Nanobody design against an Escherichia coli DJ-1/PfpI family protein

The target was a DJ-1/PfpI family protein from Escherichia coli, possibly a single domain of it. Its sequence was: MKKIAILITDDISVFHLSVPLAIFADIIPDHSLFNVVLCSVQGKTIKTSHGMHITPEYDLSVLRTADMVIVPFWPSPDIVPEPQLTEALREAAQHNATIVSLCLGAYALAYSGLLEALLNKSNFC

The site combined a largely hydrophobic helical stretch with neighbouring strands and loops. The starting binder was a 125-residue nanobody: QVQLVETGGGLVQAGGSLRLSCAASGRTSRANVMAWFRQAPGTEREFVALILRRGRTIYADSVKGRFVISRDNDKNMAYLQMNSLKSEDTAIYYCGALLIDIDEDTGYIDPNYYWGQGTQVTVSS

The predicted pose of the binder on its target:
């Protein structure tokens, strides 16, 4: 069973979050193949752009054991990730996790030195 | 081209109920996610609820327990049953759809978002 860790951050749209959920929890019918989990920096509760609150089960430590890490959102190109986030992303890549970004999530990968990961800038807009 | 059509809006007294319908056609008939958003004058568009093709749902805190989203995949319809309506539920309600295309050659995940024209819901005291 593959562990899919989704990083959530403040101001994430529920629609953006629904993309990886739809892929791994809905489109792929064999749910025995994937364990999809949410994480945030320090496990903090996230306030979505639409006023919903999400408390993930995990902090960034789950990235050390994930087979895939998905960064579906980033608030702005000018916001630099906390060092603990860039370190966690680099460490996951060193342990052969697949690192995936959607739209603005690519900026977190860029700040982490992981720009050769999948980049999907045009699809957000 | 508008491929999502909302119906069922109208004027209703506080405490009453309405059921909104969203008909998806063309590409949106394949939507992985169907959703409802709303926008009152002078505010930003607010998330209400979403439903994945296999029936998993997410609700905004403000409507949880009062609204029920559903979909009929054979008829390409999404529905929002709105109960115990309050004046703050007054808004234009938009149906949204998310289609996820995966480029087999590059592995890029291409989320495409579609919106309907909206239907007015007015809750009077």
């Amino acid at each position: 069973m593959k562990k899919i860790a989704i990083l959530i951050t403040d101001d994430i749209s529920v629609f953006h979050l629904s993309v990886p959920l739809a892929i791994f929890a809905d489109i792929i019918p064999d749910h025995s193949l994937f364990n999809v989990v949410l994480c945030s920096v320090q496990g903090k509760t996230i306030k979505t752009s639409h006023g919903m609150h999400i408390t993930p089960e995990y902090d960034l430590s789950v990235l050390r054991t994930a087979d895939m890490v998905i960064v579906p959102f980033w608030p702005s190109p000018d916001i630099v990730p906390e060092p603990q986030l860039t370190e966690a992303l680099r460490e996951a890549a060193q342990h052969n996790a697949t690192i995936v970004s959607l739209c603005l999530g690519a900026y977190a990968l860029a700040y982490s030195g992981l720009l050769e990961a999948l980049l999907n800038k045009s699809n957000f807009c | 081209q508008v491929q999502l059509v909302e119906t069922g809006g109208g004027l209703v007294q506080a405490g009453g109920s309405l059921r909104l319908s969203c008909a998806a056609s063309g590409r949106t008939s394949r939507a992985n996610v169907m959703a409802w958003f709303r926008q009152a004058p002078g505010t930003e568009r607010e998330f209400v609820a979403l439903i994945l093709r296999r029936g998993r749902t997410i609700y905004a805190d403000s409507v949880k327990g009062r609204f029920v989203i559903s979909r009929d995949n054979d008829k390409n319809m999404a529905y929002l049953q709105m109960n115990s309506l309050k004046s703050e539920d007054t808004a234009i309600y938009y149906c949204g759809a998310l289609l996820i295309d995966i480029d087999e050659d590059t592995g890029y995940i291409d989320p495409n978002y579609y919106w309907g024209q909206g239907t007015q819901v007015t809750v009077s005291s």

All structures and binding outcomes here were computed, and none was measured. Numbering is sequential along each chain and follows no antibody scheme.

In the starting model, the nanobody's framework residues F37, F47 and W115 covered a patch formed by target V14, F15, H50 and M52. CDR2 hydrogen-bonded to target D26, while CDR3 lay across target F15, V19 and I23 and reached the C-terminal segment. Each variant was made from the baseline, meaning the best design so far, and compared with it.

L52V+R53H+I100F gave a poorer predicted binder. In the baseline, L52 rested on target A22 and D26, the R53 backbone bonded to D26, and I100 sat against target V19 and I23. The variant could not be placed reliably. A phenylalanine may have crowded the helix, but the CDR2 mutations could equally have been responsible.

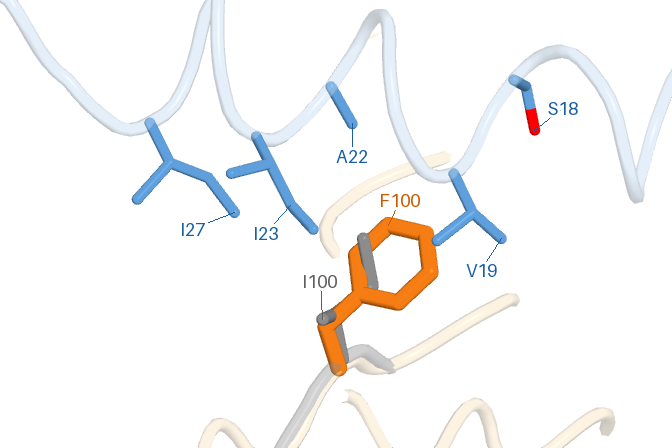
I100F, with the variant overlaid on the baseline pose, showing the old side chain in gray, the new one in orange, and target residues including V19, A22 and I23 in blue. These views use one predicted model apiece and draw its polar contacts as dashes; only those that persist from model to model count as bonds in the text.

With R56N+G96S, predicted affinity was lower. R56 in CDR2 had only grazed target A25, as G96 at the base of CDR3 had grazed target F15. Those marginal contacts did not explain the loss, and the model found no dependable binding position for the variant.

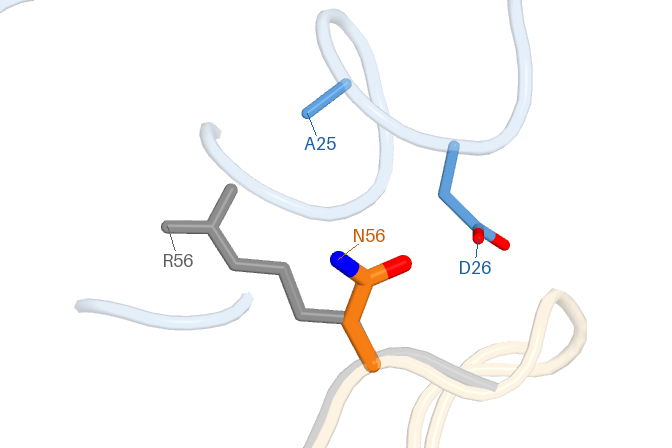
R56N, overlaid on the baseline pose, near target A25 and D26.

The CDR3 pair Y108S+D110Q left the prediction about the same and was not kept. Y108 had leaned on target L119, whereas serine just brushed N120. Glutamine at 110 gave up the aspartate's contact with target N123 and found no stable partner. The original contacts at these positions seemed to contribute little.

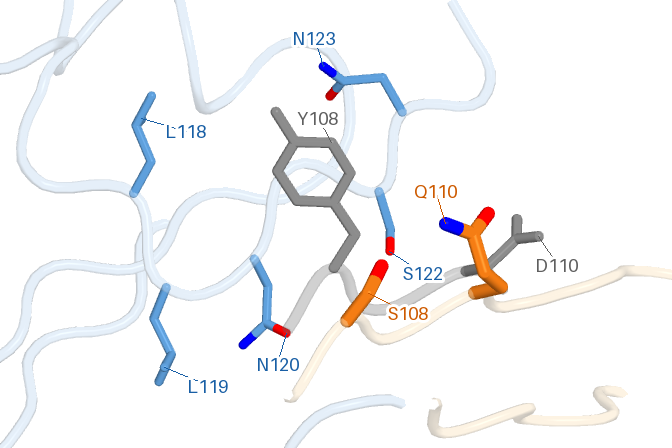
Y108S+D110Q beside target L119, N120 and N123.

R54N+I109L+P111A was less likely to bind, by the model. R54 in CDR2 had hydrogen-bonded to target D26, while in CDR3, I109 had touched target I23 and L102, and P111 had touched V19. Both loops were disturbed at once, and the resulting complex was too uncertain to show which mattered.

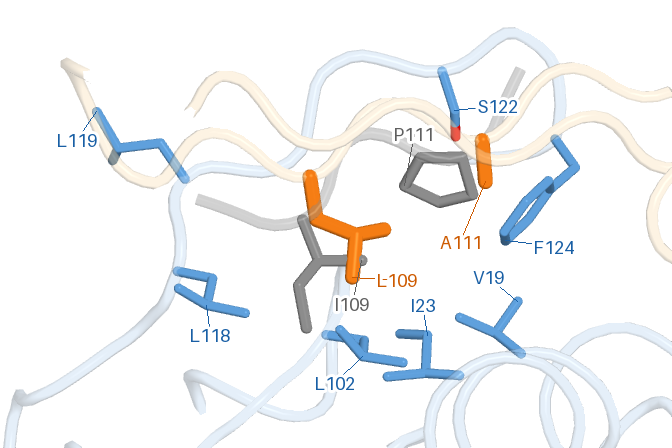
I109L+P111A with target V19, I23 and L102.

The predicted effect of I109W+D110N was positive, and this variant became the baseline. Tryptophan kept the isoleucine's contacts with target I23 and L102, added F24 and K121, and made backbone hydrogen bonds to K121 and S122. N110 no longer rested on target N123 and only skimmed F124. The large indole plausibly filled a hydrophobic space and drew CDR3 against the target strand, although neither mutation was tested alone.

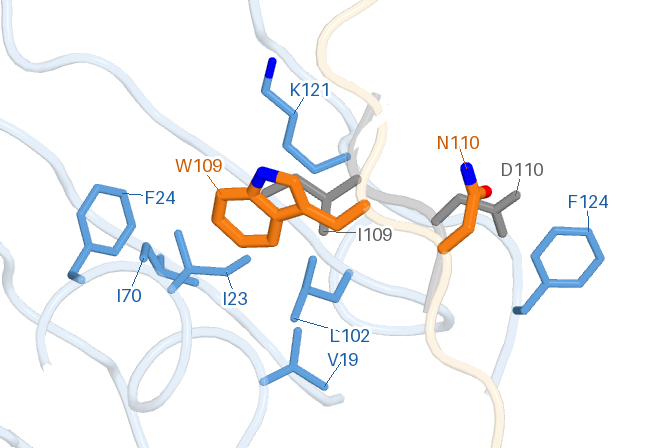
I109W+D110N among target I23, F24, L102, K121 and F124.

I58L+G107S made no clear difference to predicted binding, so the baseline stood. Leucine in CDR2 met target M52 just as isoleucine had. Position 107 in CDR3 bonded to target K121 through its backbone, which serine could do as well as glycine.

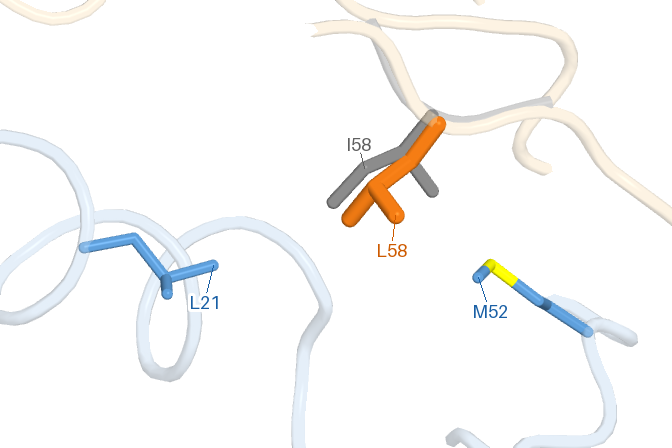
I58L next to target L21 and M52.

L52F alone produced a better predicted binder and was carried forward. In the baseline, this CDR2 leucine contacted only target D26, while phenylalanine also reached S18, L21 and A22. The broad ring probably covered the helix face more completely, enough to outweigh the loss of the R54 hydrogen bond to target H31 and the I100 contact with target I27.

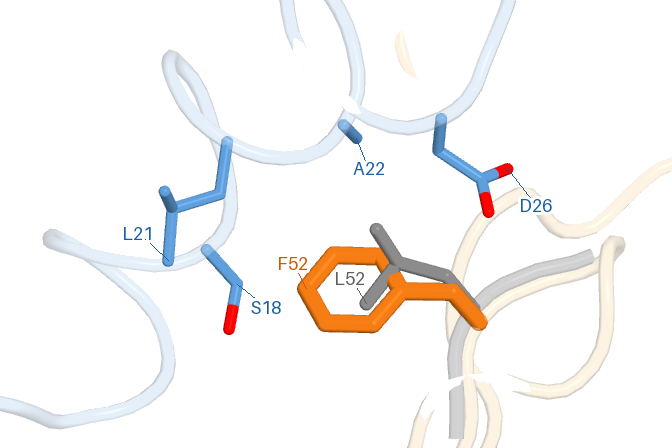
L52F against target S18, L21, A22 and D26.

Y59N+Y113H had higher predicted affinity, and both mutations joined the baseline. Position 59 in CDR2 stayed at the fringe of target M52. In CDR3, histidine retained the tyrosine's contact with target F15 but not with C125, and N110 came away from target F124. Since nothing was gained, the contacts did not account for the improvement.

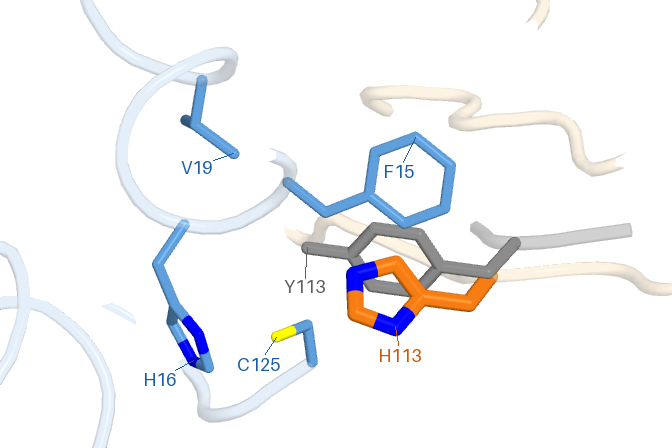
Y113H near target F15, H16, V19 and C125.

For F52L+W109I, the predicted effect was strongly negative. Leucine at 52 still met target L21, A22 and D26 but lost S18. Isoleucine at 109 held only target I23, where the baseline tryptophan had also reached F24, I70, V100 and L102. This double reversion supported the value of large aromatic side chains without separating their shares.

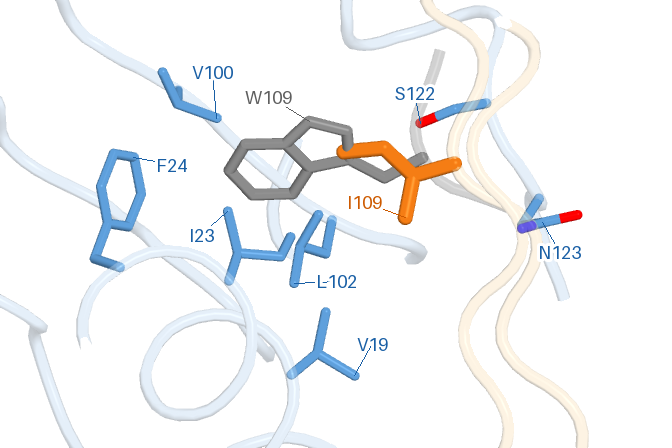
W109I with target I23, F24, V100 and L102.

Y108Q+P111Y+H113V, all in CDR3, was more likely to bind, by the model, and became the baseline. Proline at 111 had touched only target V19. Tyrosine extended to L102, N120, K121, S122 and F124, hydrogen-bonded to N120 and the C103 backbone, and used its own backbone to bond with K121 and S122. A ring tipped with a hydroxyl suits such a mix of nonpolar and polar groups.

Position 108 shifted from target K121, S122 and N123 to L119 and N120. V113 kept target F15 and added F124 and a backbone hydrogen bond to N123, while W109 gained a backbone pairing with target L119. Together, the mutations appeared to align CDR3 with the target's C-terminal segment like a neighbouring strand.

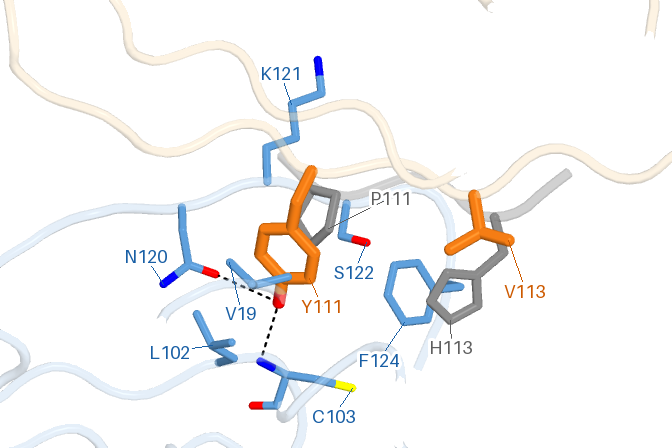
P111Y+H113V alongside target V19, L102, C103, N120, K121, S122 and F124.

F52A made a much poorer predicted binder. Alanine retained only target D26, giving up S18, L21 and A22, and new hydrogen bonds from R54 to target D26 and from Y111 to target H16 did not compensate. As a single mutation, it tied the loss to position 52, most likely because a methyl group could not cover the helix as the ring had.

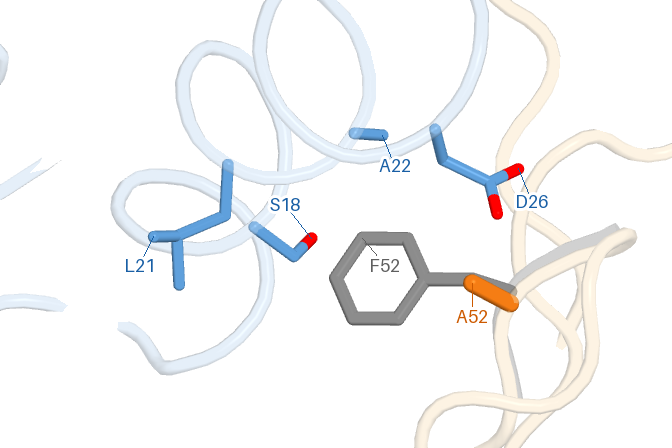
F52A facing target S18, L21, A22 and D26.

After R54N+V113Y, predicted affinity was far lower. Asparagine preserved the backbone bond to target D26 and added a bond to the A25 backbone, but lost the arginine's contact with P29. Tyrosine at 113 kept target F15 while losing F124 and the bond to N123, and W109 no longer paired with target L119. The bulkier residue may have unsettled the new CDR3 arrangement, though a cost from R54N could not be excluded.

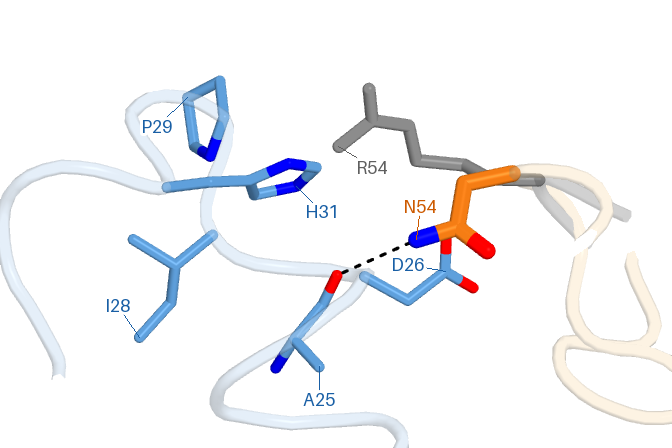
R54N near target A25, D26 and P29.

A97M+W109Y had a negative predicted effect. Position 97 in CDR3 remained only loosely in touch with target F15. Tyrosine at 109 contacted target V19, I23, L102 and N120, but lacked the tryptophan's reach to F24, I70, V100 and L118 and its backbone bonds with L119 and K121. This suggested that a smaller, more polar ring fitted the pocket less well, although the methionine may also have contributed.

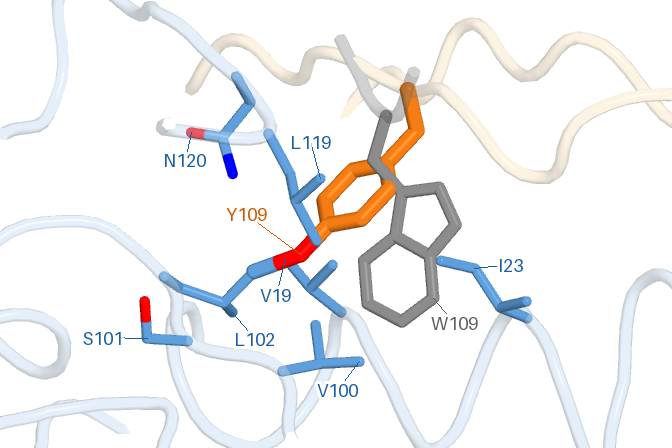
W109Y among target V19, I23, V100, L102 and N120.

L50R+L98S+Y114D was far less likely to bind, by the model, and yielded no trustworthy pose. L50 in CDR2 had covered target V14. In CDR3, L98 had nestled among target F15, S18, V19 and F124, whereas Y114 had hardly reached N123. Placing charged or polar groups against hydrophobic surface was a likely cause, but no single mutation could be blamed.

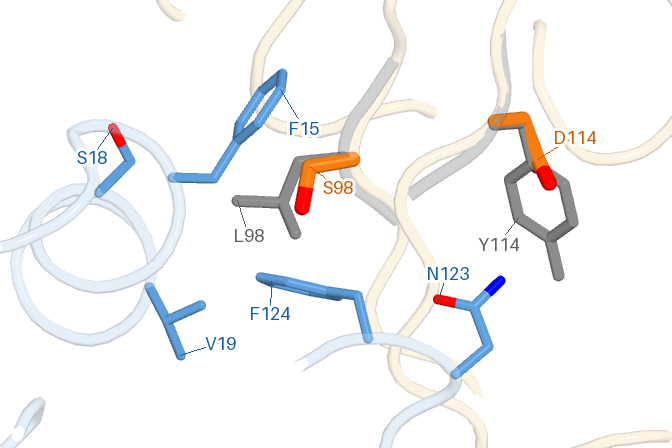
L98S+Y114D, overlaid on the baseline pose, with target F15, S18, V19, N123 and F124.

N112K+V113T in CDR3 lowered predicted affinity. Asparagine had rested on target N123 and bonded to its backbone, while lysine made no lasting contact. Threonine, similar to valine in shape but more polar, kept target F15 and lost F124 and the backbone bond to N123. L98 also left target F124, and Q108 left target L119 and N120, suggesting that the pair loosened the loop's hold on that segment.

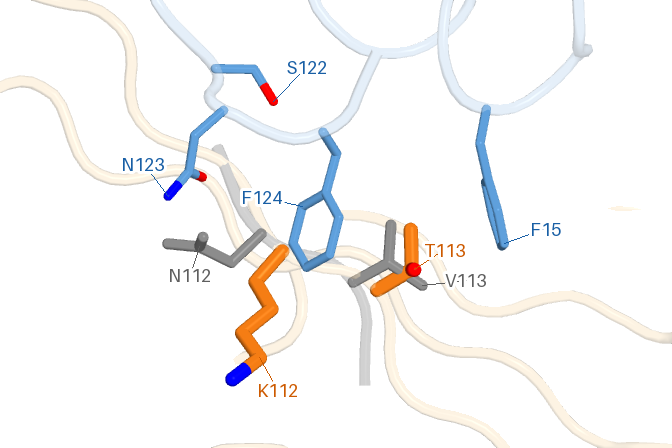
N112K+V113T beside target F15, S122, N123 and F124.

The best design overall was the baseline established by Y108Q+P111Y+H113V. Relative to the start it carried L52F+Y59N+Y108Q+I109W+D110N+P111Y+Y113V, and it was a far better predicted binder, with a confidently modelled interface. Its sequence was: QVQLVETGGGLVQAGGSLRLSCAASGRTSRANVMAWFRQAPGTEREFVALIFRRGRTINADSVKGRFVISRDNDKNMAYLQMNSLKSEDTAIYYCGALLIDIDEDTGQWNYNVYWGQGTQVTVSS

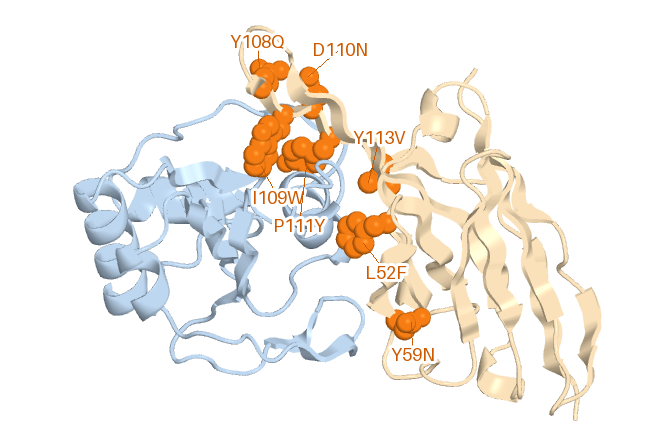
The whole final complex, with the target in pale blue, the binder in pale orange, and side chains that differ from the start as orange spheres.

For this target, the predictions favored large aromatic side chains in both CDR2 and CDR3. The clearest case was F52 on the helix face formed by target S18, L21 and A22. Combined mutations also supported W109 in the pocket lined by target I23, F24, I70, V100 and L102, and Y111 between the helix and the C-terminal strand. The preferred CDR3 ran along target L119 to F124, held by backbone hydrogen bonds, with asparagine at 112 and a compact nonpolar valine at 113. The best model also retained hydrophobic F37, F47, L50, L98, I100 and W115 over target V14, F15, V19 and I23, and backbone bonds from R53 and R54 to target D26. The predictions argued against smaller side chains at 52 and, less directly, against shrinking 109, placing a bulky or polar residue at 113 in the final loop, or bringing charge or polarity into 50 and 98.